How do you get a protein to hold on to a surface where acidic side chains sit among aromatic rings and leucines? Charged groups are comfortable in water and need a partner if they are to be buried, while their oily neighbours gain from being covered. That is the problem posed by our target, an HNH endonuclease family protein from Alteromonas, or possibly one domain of it.

Here is the target: MLILTSNIPVEFKSDRGCQVAVGEWYDPYSGETFTDSTELDLDHIVPLKFAHGHGGDRWSRDKRQTFANDFENLLLVKASLNRQKGAKGLDEWLPPNHAYRCEYIERFMDVIEKYGLLFIPNEKRVINRMQKACTGLAHEV

And here is our starting binder, a nanobody of 113 residues: EVQLVESGGGVVQPGGSLRLSCVASRIIVSIHQMAWYRQTPGNQRDWLATIISIGLIQYADSVKGRFTVSRDNAKNTVYLQMNSLRPEDTALYYCRDYTTGYWGQGTLVTVSS

Predicted complex (target, then binder):
């Protein structure tokens, strides 16, 4: 059973946690659809440990809680890929589903900006290159 | 290709209500993660609400208690019910499929006397 952490008002709290009537969940990291919710995790796009190492260590408890529960930083994904990702940044891991990579980068960077997190210079150079490549792909669509 | 089409926008007086629709093609909204955003001229798009595929919903503080997200799976549609509208709610409203990254074209809501 998928375990969800929520400090948010949820209309499905008494629901058995899954939309059993549908029985399907799409995972953008793999590009696969799952019928077994135990194969899915709620992933922090910018991982908690990554944030801690990139400026989040100075956050108040309230800001840490806000970050942990922010749906702009949460995505339901294949559990095994979430474990493979771990606390890796953009220069270390990208989703194997190539069609999702540019959206993943965009959401990662949006969260970084929202919370004032910092990259080290080497990371920043790599990420700027990735973002530039994604802008070109978006124009081709 | 994924298409998201918003509708239901219009002109409404302060205190009024509108219901926006986002009809999707080439995806199934019940198994995707969907969000609503809005944008005023000269500003970034503001997040309003997200519904995760298992039905969990989060709202931005600015709209919590006034806006409600729902889905109609038979119509492949996500809704935004907007109540107690204020002039500052005037914006172009977008739905977004977080799972694919696609945006709709937007529907205009104007709240004015």
């Amino acid at each position: 059973m998928l375990i969800l952490t929520s400090n948010i008002p949820v209309e499905f709290k008494s629901d058995r946690g899954c939309q059993v009537a549908v029985g399907e969940w799409y995972d953008p990291y793999s590009g696969e659809t799952f019928t077994d919710s135990t194969e899915l995790d709620l992933d922090h796009i910018v991982p908690l440990k990554f944030a801690h190492g990139h400026g989040g260590d100075r956050w108040s408890r309230d800001k840490r809680q806000t970050f942990a529960n922010d749906f702009e930083n949460l995505l339901l994904v294949k559990a095994s890929l979430n474990r493979q990702k771990g606390a890796k940044g953009l220069d270390e891991w990208l989703p194997p589903n190539h069609a999702y990579r540019c959206e993943y980068i965009e959401r990662f960077m949006d969260v970084i900006e929202k919370y004032g997190l910092l990259f080290i210079p080497n990371e920043k150079r790599v990420i700027n290159r990735m973002q530039k490549a994604c802008t070109g792909l978006a124009h081709e669509v | 290709e994924v298409q998201l089409v918003e509708s239901g926008g219009g002109v409404v007086q302060p205190g009024g209500s509108l219901r926006l629709s986002c009809v999707a093609s080439r995806i199934i909204v019940s198994i995707h993660q969907m969000a609503w955003y809005r944008q005023t001229p000269g500003n970034q798009r503001d997040w309003l609400a997200t519904i995760i595929s298992i039905g969990l919903i989060q709202y931005a503080d600015s709209v919590k208690g006034r806006f409600t997200v729902s889905r109609d799976n038979a119509k492949n549609t996500v809704y935004l019910q907007m109540n107690s509208l204020r002039p500052e709610d005037t914006a172009l409203y977008y739905c977004r499929d977080y799972t694919t990254g696609y945006w709709g074209q937007g529907t205009l809501v104007t709240v004015s006397s």

Numbering runs sequentially along each chain, following no antibody scheme. Every structure and every effect on binding that I describe is computed, and none is measured. Each design makes one change to the running best, which at first is the starting nanobody.

## Design 1: Gln33Val

We begin in the binder's first recognition loop, CDR1, with Gln33Val. Predicted engagement of the target is reduced relative to the running best. A polar amide gives way to a short, branched hydrocarbon, but neither version can be placed reliably on the target, so I have no contacts to explain the loss. Gln33 stays.

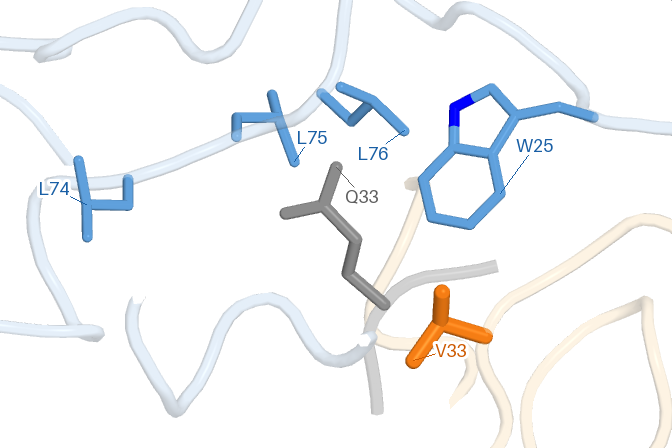
Gln33Val beside target Trp25, Leu74, Leu75 and Leu76, with the old side chain gray, the new one orange and target residues blue, as in every close-up. The close-ups each come from a single predicted structure, whose polar contacts are dashed; a bond that most other predictions lack is treated as absent in the text.

## Design 2: Arg96Asn

Under Arg96Asn, in CDR3, the interface is predicted to become neither stronger nor weaker. The binder gives up a long, positive side chain at no apparent cost, though its position on the target remains uncertain. We keep the arginine.

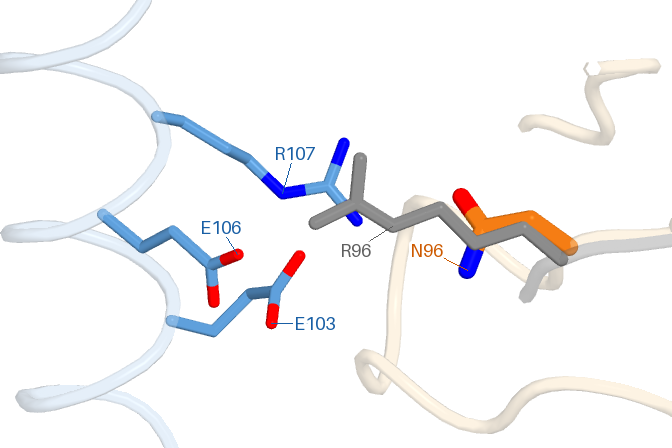
Arg96Asn with target Glu103, Glu106 and Arg107.

## Design 3: Gly55Trp

Predicted engagement by the Gly55Trp variant wanes. Glycine allows backbone turns that other residues find difficult, so a bulky indole may strain CDR2. Without a dependable complex, that is only a guess.

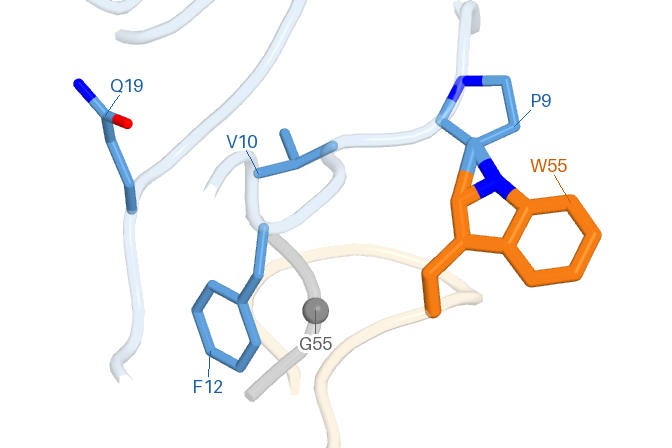
Gly55Trp with target Pro9, Val10, Phe12 and Gln19.

## Design 4: Gln33Leu

Back in CDR1, Gln33Leu lowers computed engagement relative to the running best. Leucine is closer to glutamine in size than valine is, which hints that the missing amide matters more than length. The binder's placement is still too doubtful to confirm this.

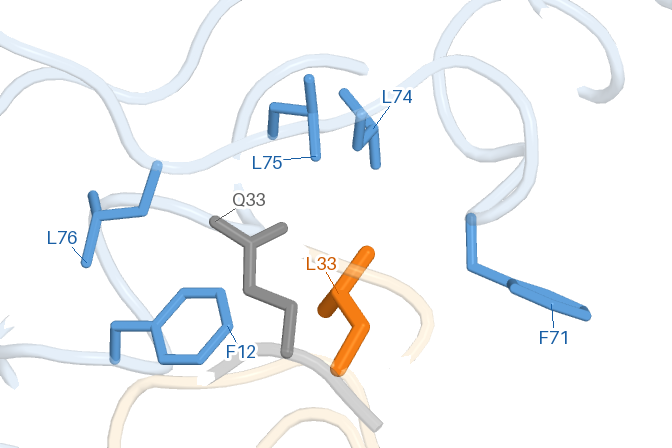
Gln33Leu with target Phe12, Phe71, Leu74, Leu75 and Leu76.

## Design 5: Thr99Arg

Under Thr99Arg, in CDR3, the modelled interface becomes weaker. You might expect extra positive charge to suit an acidic surface, but a charge helps most when it can reach a partner. No settled arrangement emerges to tell us whether this one does.

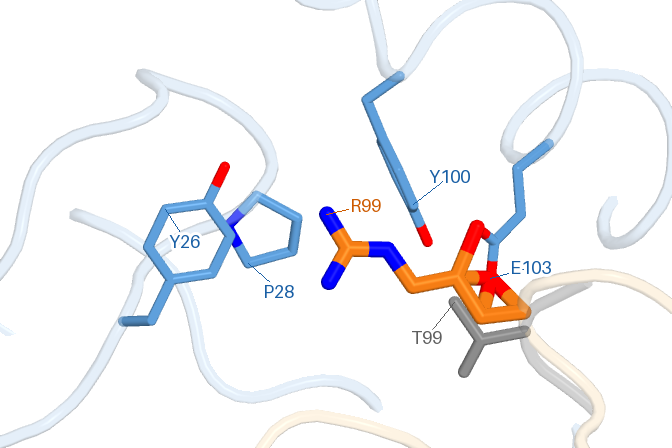
Thr99Arg with target Tyr26, Pro28, Tyr100 and Glu103, the old binder superimposed on the new pose.

## Design 6: Gln33Phe

Expected engagement by the Gln33Phe variant falls off. An aromatic ring now joins the aliphatic side chains as a poor substitute for this CDR1 glutamine, again with no trustworthy contacts to inspect.

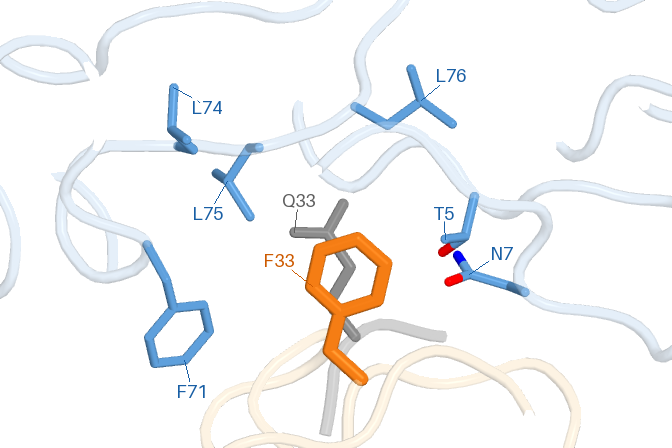
Gln33Phe with target Thr5, Asn7, Phe71, Leu74, Leu75 and Leu76.

## Design 7: Ile52Asp

In CDR2, Ile52Asp leaves predicted engagement below the running best. If this position becomes buried, stripping water from a carboxylate would be costly. Neither complex is defined well enough to check.

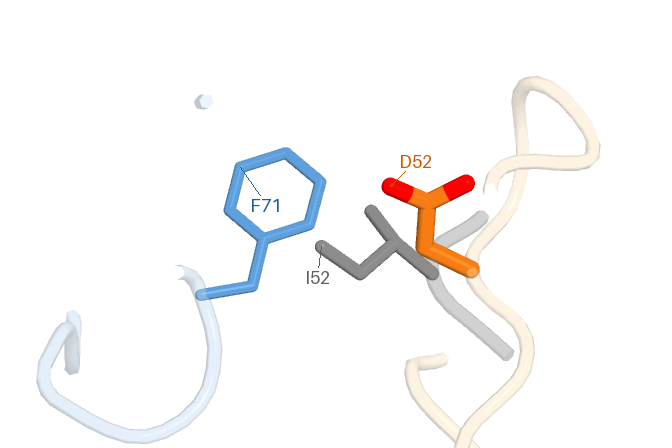
Ile52Asp with target Phe71, the old binder superimposed on the new pose.

## Design 8: Ile52Trp

Under Ile52Trp, the computed interface is about as strong as before. The same CDR2 position thus seems to accept a large hydrophobic group more readily than a charge. The binder still has no clear seat on the target, and the starting sequence remains the running best.

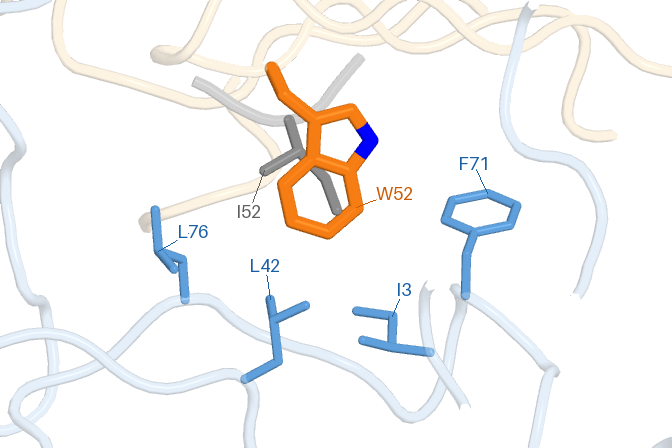
Ile52Trp with target Ile3, Leu42, Phe71 and Leu76.

## Design 9: Ser53Gln

Predicted engagement by the Ser53Gln variant intensifies. For the first time we have a complex we can read, and the new CDR2 glutamine lies against target Trp25 and Leu76. Glutamine reaches farther than serine, and its methylenes and flat amide can rest on nonpolar surfaces, which plausibly helps the binder settle. We carry this change forward.

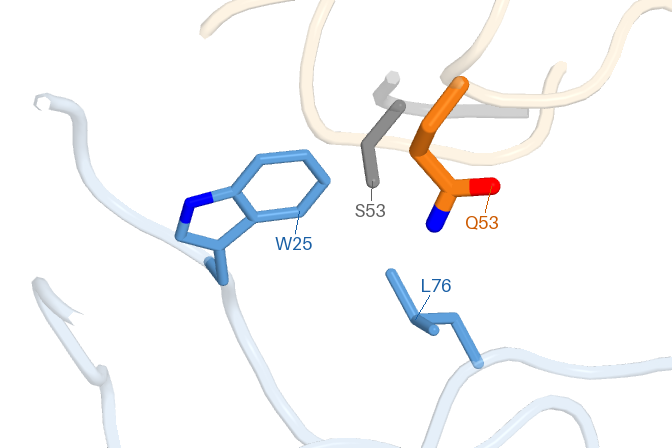
Ser53Gln with target Trp25 and Leu76.

## Design 10: Gln33Tyr

With Gln33Tyr, modelled engagement is greatly reduced relative to the running best. Now we can see what the binder's Gln33 does: it hydrogen bonds to the backbone of target Phe71 and Leu74. With tyrosine, the complex loses its definition. Presumably a hydroxyl on a rigid ring cannot reproduce the amide's geometry, and valine, leucine and phenylalanine have no side-chain hydrogen bonds to offer at all.

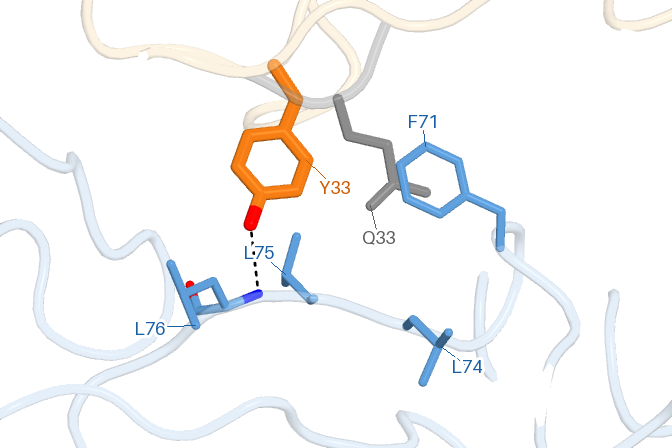
Gln33Tyr with target Phe71, Leu74, Leu75 and Leu76.

## Design 11: Ile31Arg

Under Ile31Arg, in CDR1, the interface is predicted to become much stronger. Isoleucine rests against target Glu24 and Trp25. Arginine stays against Glu24 and forms a salt bridge with it, while its backbone hydrogen bonds to the backbone of target Tyr26. Elsewhere, binder Tyr98 comes into contact with target Glu72.

Giving an acidic neighbour a positive partner is a likely source of the gain, although the backbone pairing may contribute too. The running best now holds Ser53Gln and Ile31Arg.

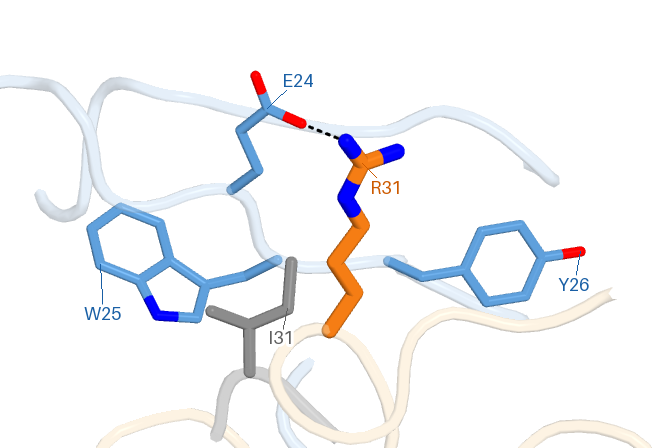
Ile31Arg with target Glu24, Trp25 and Tyr26.

## Design 12: Leu56Trp

Leu56Trp, in CDR2, gives predicted engagement comparable to the running best. Leucine already touches target Phe71, and tryptophan extends that contact to Leu42. But binder Tyr98 no longer lies against target Glu72, so gain and loss may cancel. We keep Leu56.

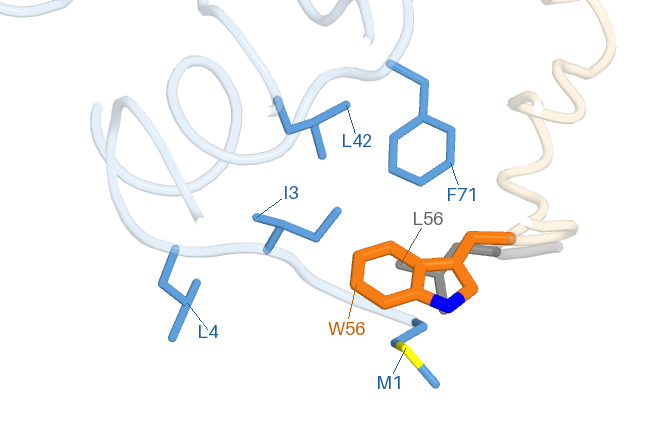
Leu56Trp with target Met1, Ile3, Leu4, Leu42 and Phe71.

## Design 13: Thr99Met

Under Thr99Met, the computed interface weakens. This CDR3 threonine sits against target Tyr26 and Pro28, and methionine keeps those neighbours while also reaching Leu75. Once more, binder Tyr98 loses its packing with target Glu72. Since arginine also fares poorly here, a long, flexible side chain may disturb the loop more than its reach is worth.

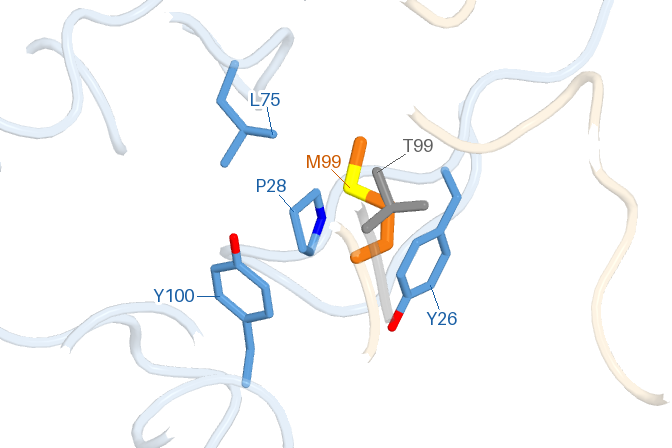
Thr99Met with target Tyr26, Pro28, Leu75 and Tyr100.

## Design 14: Arg96Ser

Predicted engagement by the Arg96Ser variant persists essentially unchanged. The CDR3 arginine forms salt bridges with target Glu103 and Glu106, but also sits near the like charge of target Arg107. Serine makes no lasting contact, and the binder shifts.

Its Arg31 gives up target Glu24 and Tyr26 for Trp25, its Tyr98 hydrogen bonds to the backbone of target Glu72, and its Thr100 meets target Tyr26. Relief from repulsion and these new contacts may offset the losses, which would fit the neutral result with asparagine. Arg96 stays.

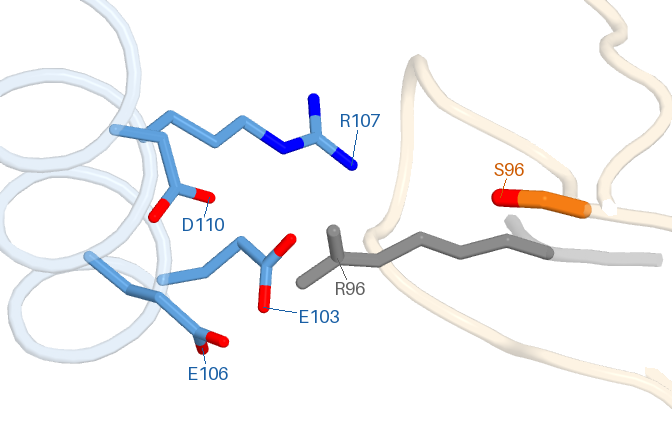
Arg96Ser with target Glu103, Glu106, Arg107 and Asp110.

## Design 15: Ile54Ala

With Ile54Ala, in CDR2, computed engagement is greatly improved relative to the running best. Isoleucine touches target Leu4 and Trp25, whereas alanine has no persistent partner, so we have to look elsewhere.

The binder moves. Its framework Trp47 and CDR2 Thr50 gain hydrogen bonds to target Glu72, replacing the bond from binder Tyr37. Its Arg31 settles against target Trp25, while the backbone bond from Arg31 and the packing from binder His32 to target Tyr26 are lost. My inference is that the bulky isoleucine was propping the binder away from a better overall fit. We carry Ile54Ala forward.

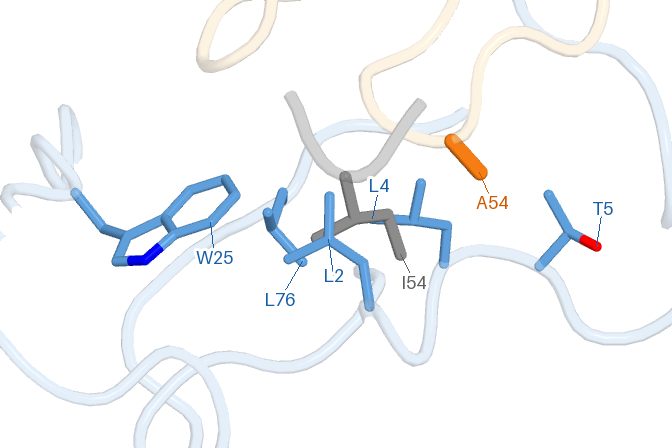
Ile54Ala with target Leu2, Leu4, Thr5, Trp25 and Leu76.

## Design 16: Gln33Trp

Under Gln33Trp, the interface is expected to become much weaker. The indole in CDR1 touches target Leu42, Phe71, Leu74 and Leu76, but glutamine's bonds to the target backbone are gone. The binder shifts, and its Trp47 and Thr50 lose their hold on target Glu72.

Binder His32 regains target Tyr26 and binder Tyr98 bonds to the backbone of target Phe71, while binder Arg96 approaches the positive target Arg107. Added hydrophobic contact apparently cannot repay the lost hydrogen bonds.

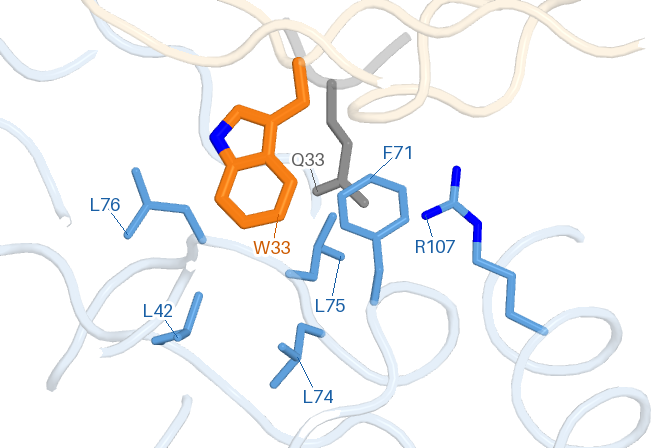
Gln33Trp with target Leu42, Phe71, Leu74, Leu75, Leu76 and Arg107.

## Design 17: Tyr98Phe

Modelled engagement by the Tyr98Phe variant declines. This CDR3 tyrosine hydrogen bonds to target Glu72, lies against Glu72 and Arg107, and makes a backbone hydrogen bond to target Tyr100. Phenylalanine keeps the packing and adds target Ile45 and Leu75, with its backbone now bonding to Arg107.

Without the hydroxyl, though, the bond to Glu72 disappears. As the binder shifts, its Trp47 and Thr50 also lose their bonds to Glu72, and its Arg96 loses the salt bridge to target Glu106. The hydroxyl seems to support a wider polar network, and Tyr98 stays.

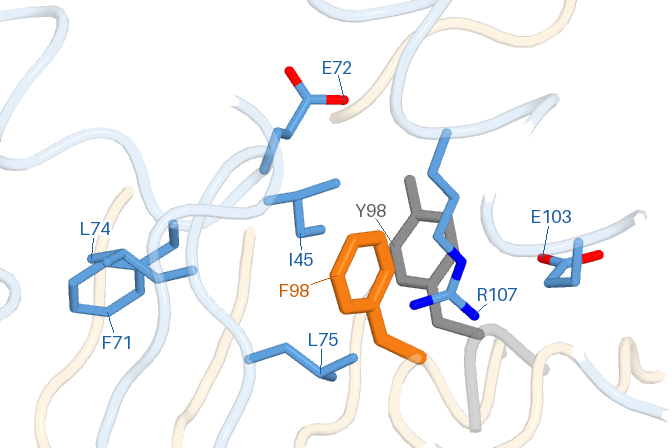
Tyr98Phe with target Ile45, Phe71, Glu72, Leu74, Leu75, Glu103 and Arg107.

## Design 18: Ile52Arg

With Ile52Arg, predicted engagement is sharply reduced relative to the running best. The CDR2 isoleucine rests on target Phe71, and with arginine there the binder can no longer be placed with confidence. Charges of either sign fare badly at this position while tryptophan is tolerated, which suggests a need for nonpolar surface.

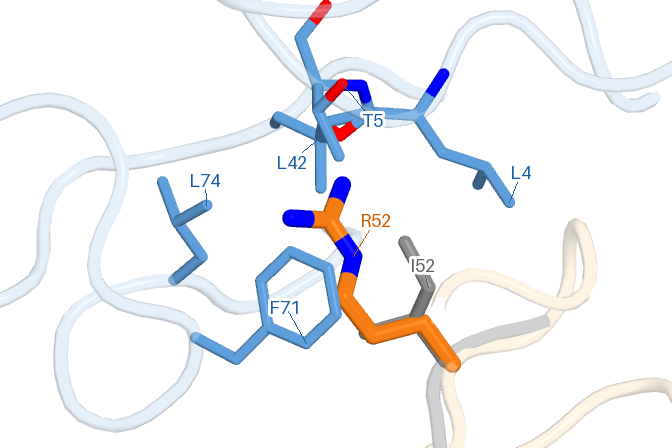
Ile52Arg with target Leu4, Thr5, Leu42, Phe71 and Leu74, the variant superimposed on the earlier design's pose.

## What the predictions favor

The overall best is design 15, which combines Ile31Arg, Ser53Gln and Ile54Ala. It is predicted to engage the target far better than the starting nanobody, through a confidently modelled interface.

Here is its sequence: EVQLVESGGGVVQPGGSLRLSCVASRIIVSRHQMAWYRQTPGNQRDWLATIIQAGLIQYADSVKGRFTVSRDNAKNTVYLQMNSLRPEDTALYYCRDYTTGYWGQGTLVTVSS

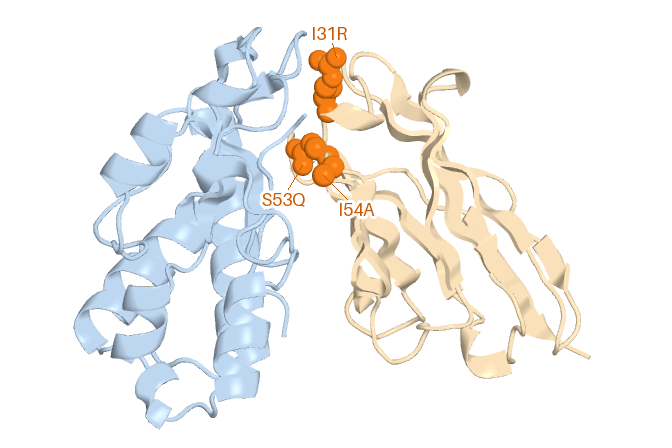
The whole final complex, with the target pale blue, the binder pale orange and the side chains that differ from the start as orange spheres.

So what does this target want? Around target Phe71 and Glu72, the predictions favor well-placed hydrogen bonds beside nonpolar cover. Binder Gln33 bonds to the target backbone at Phe71 and Leu74, and binder Gln58 does so at Asn69 and Phe71. The binder's Trp47, Thr50 and Tyr98 bond to Glu72, while its Thr50, Ile52, Leu56 and Gln58 surround Phe71. Positions 47, 50 and 58 are never varied, so their case rests on contacts alone.

Near target Trp25, the predictions favor glutamine at binder position 53, a small residue at 54 and arginine at 31. That arginine ends up against Trp25 and bonded to the backbone of target Val22, so its value may go beyond its earlier salt bridge. In CDR3, compact Thr99 and Thr100 meet target Pro28 and Tyr26 respectively. Binder Arg96 pairs with target Glu103 and Glu106, though it appears replaceable in the designs that test it.

What the predictions would have you avoid in the binder is a charge at 52, a long side chain at 99, tryptophan in place of Gly55, and any trade of the Gln33 amide or the Tyr98 hydroxyl for more hydrophobic contact.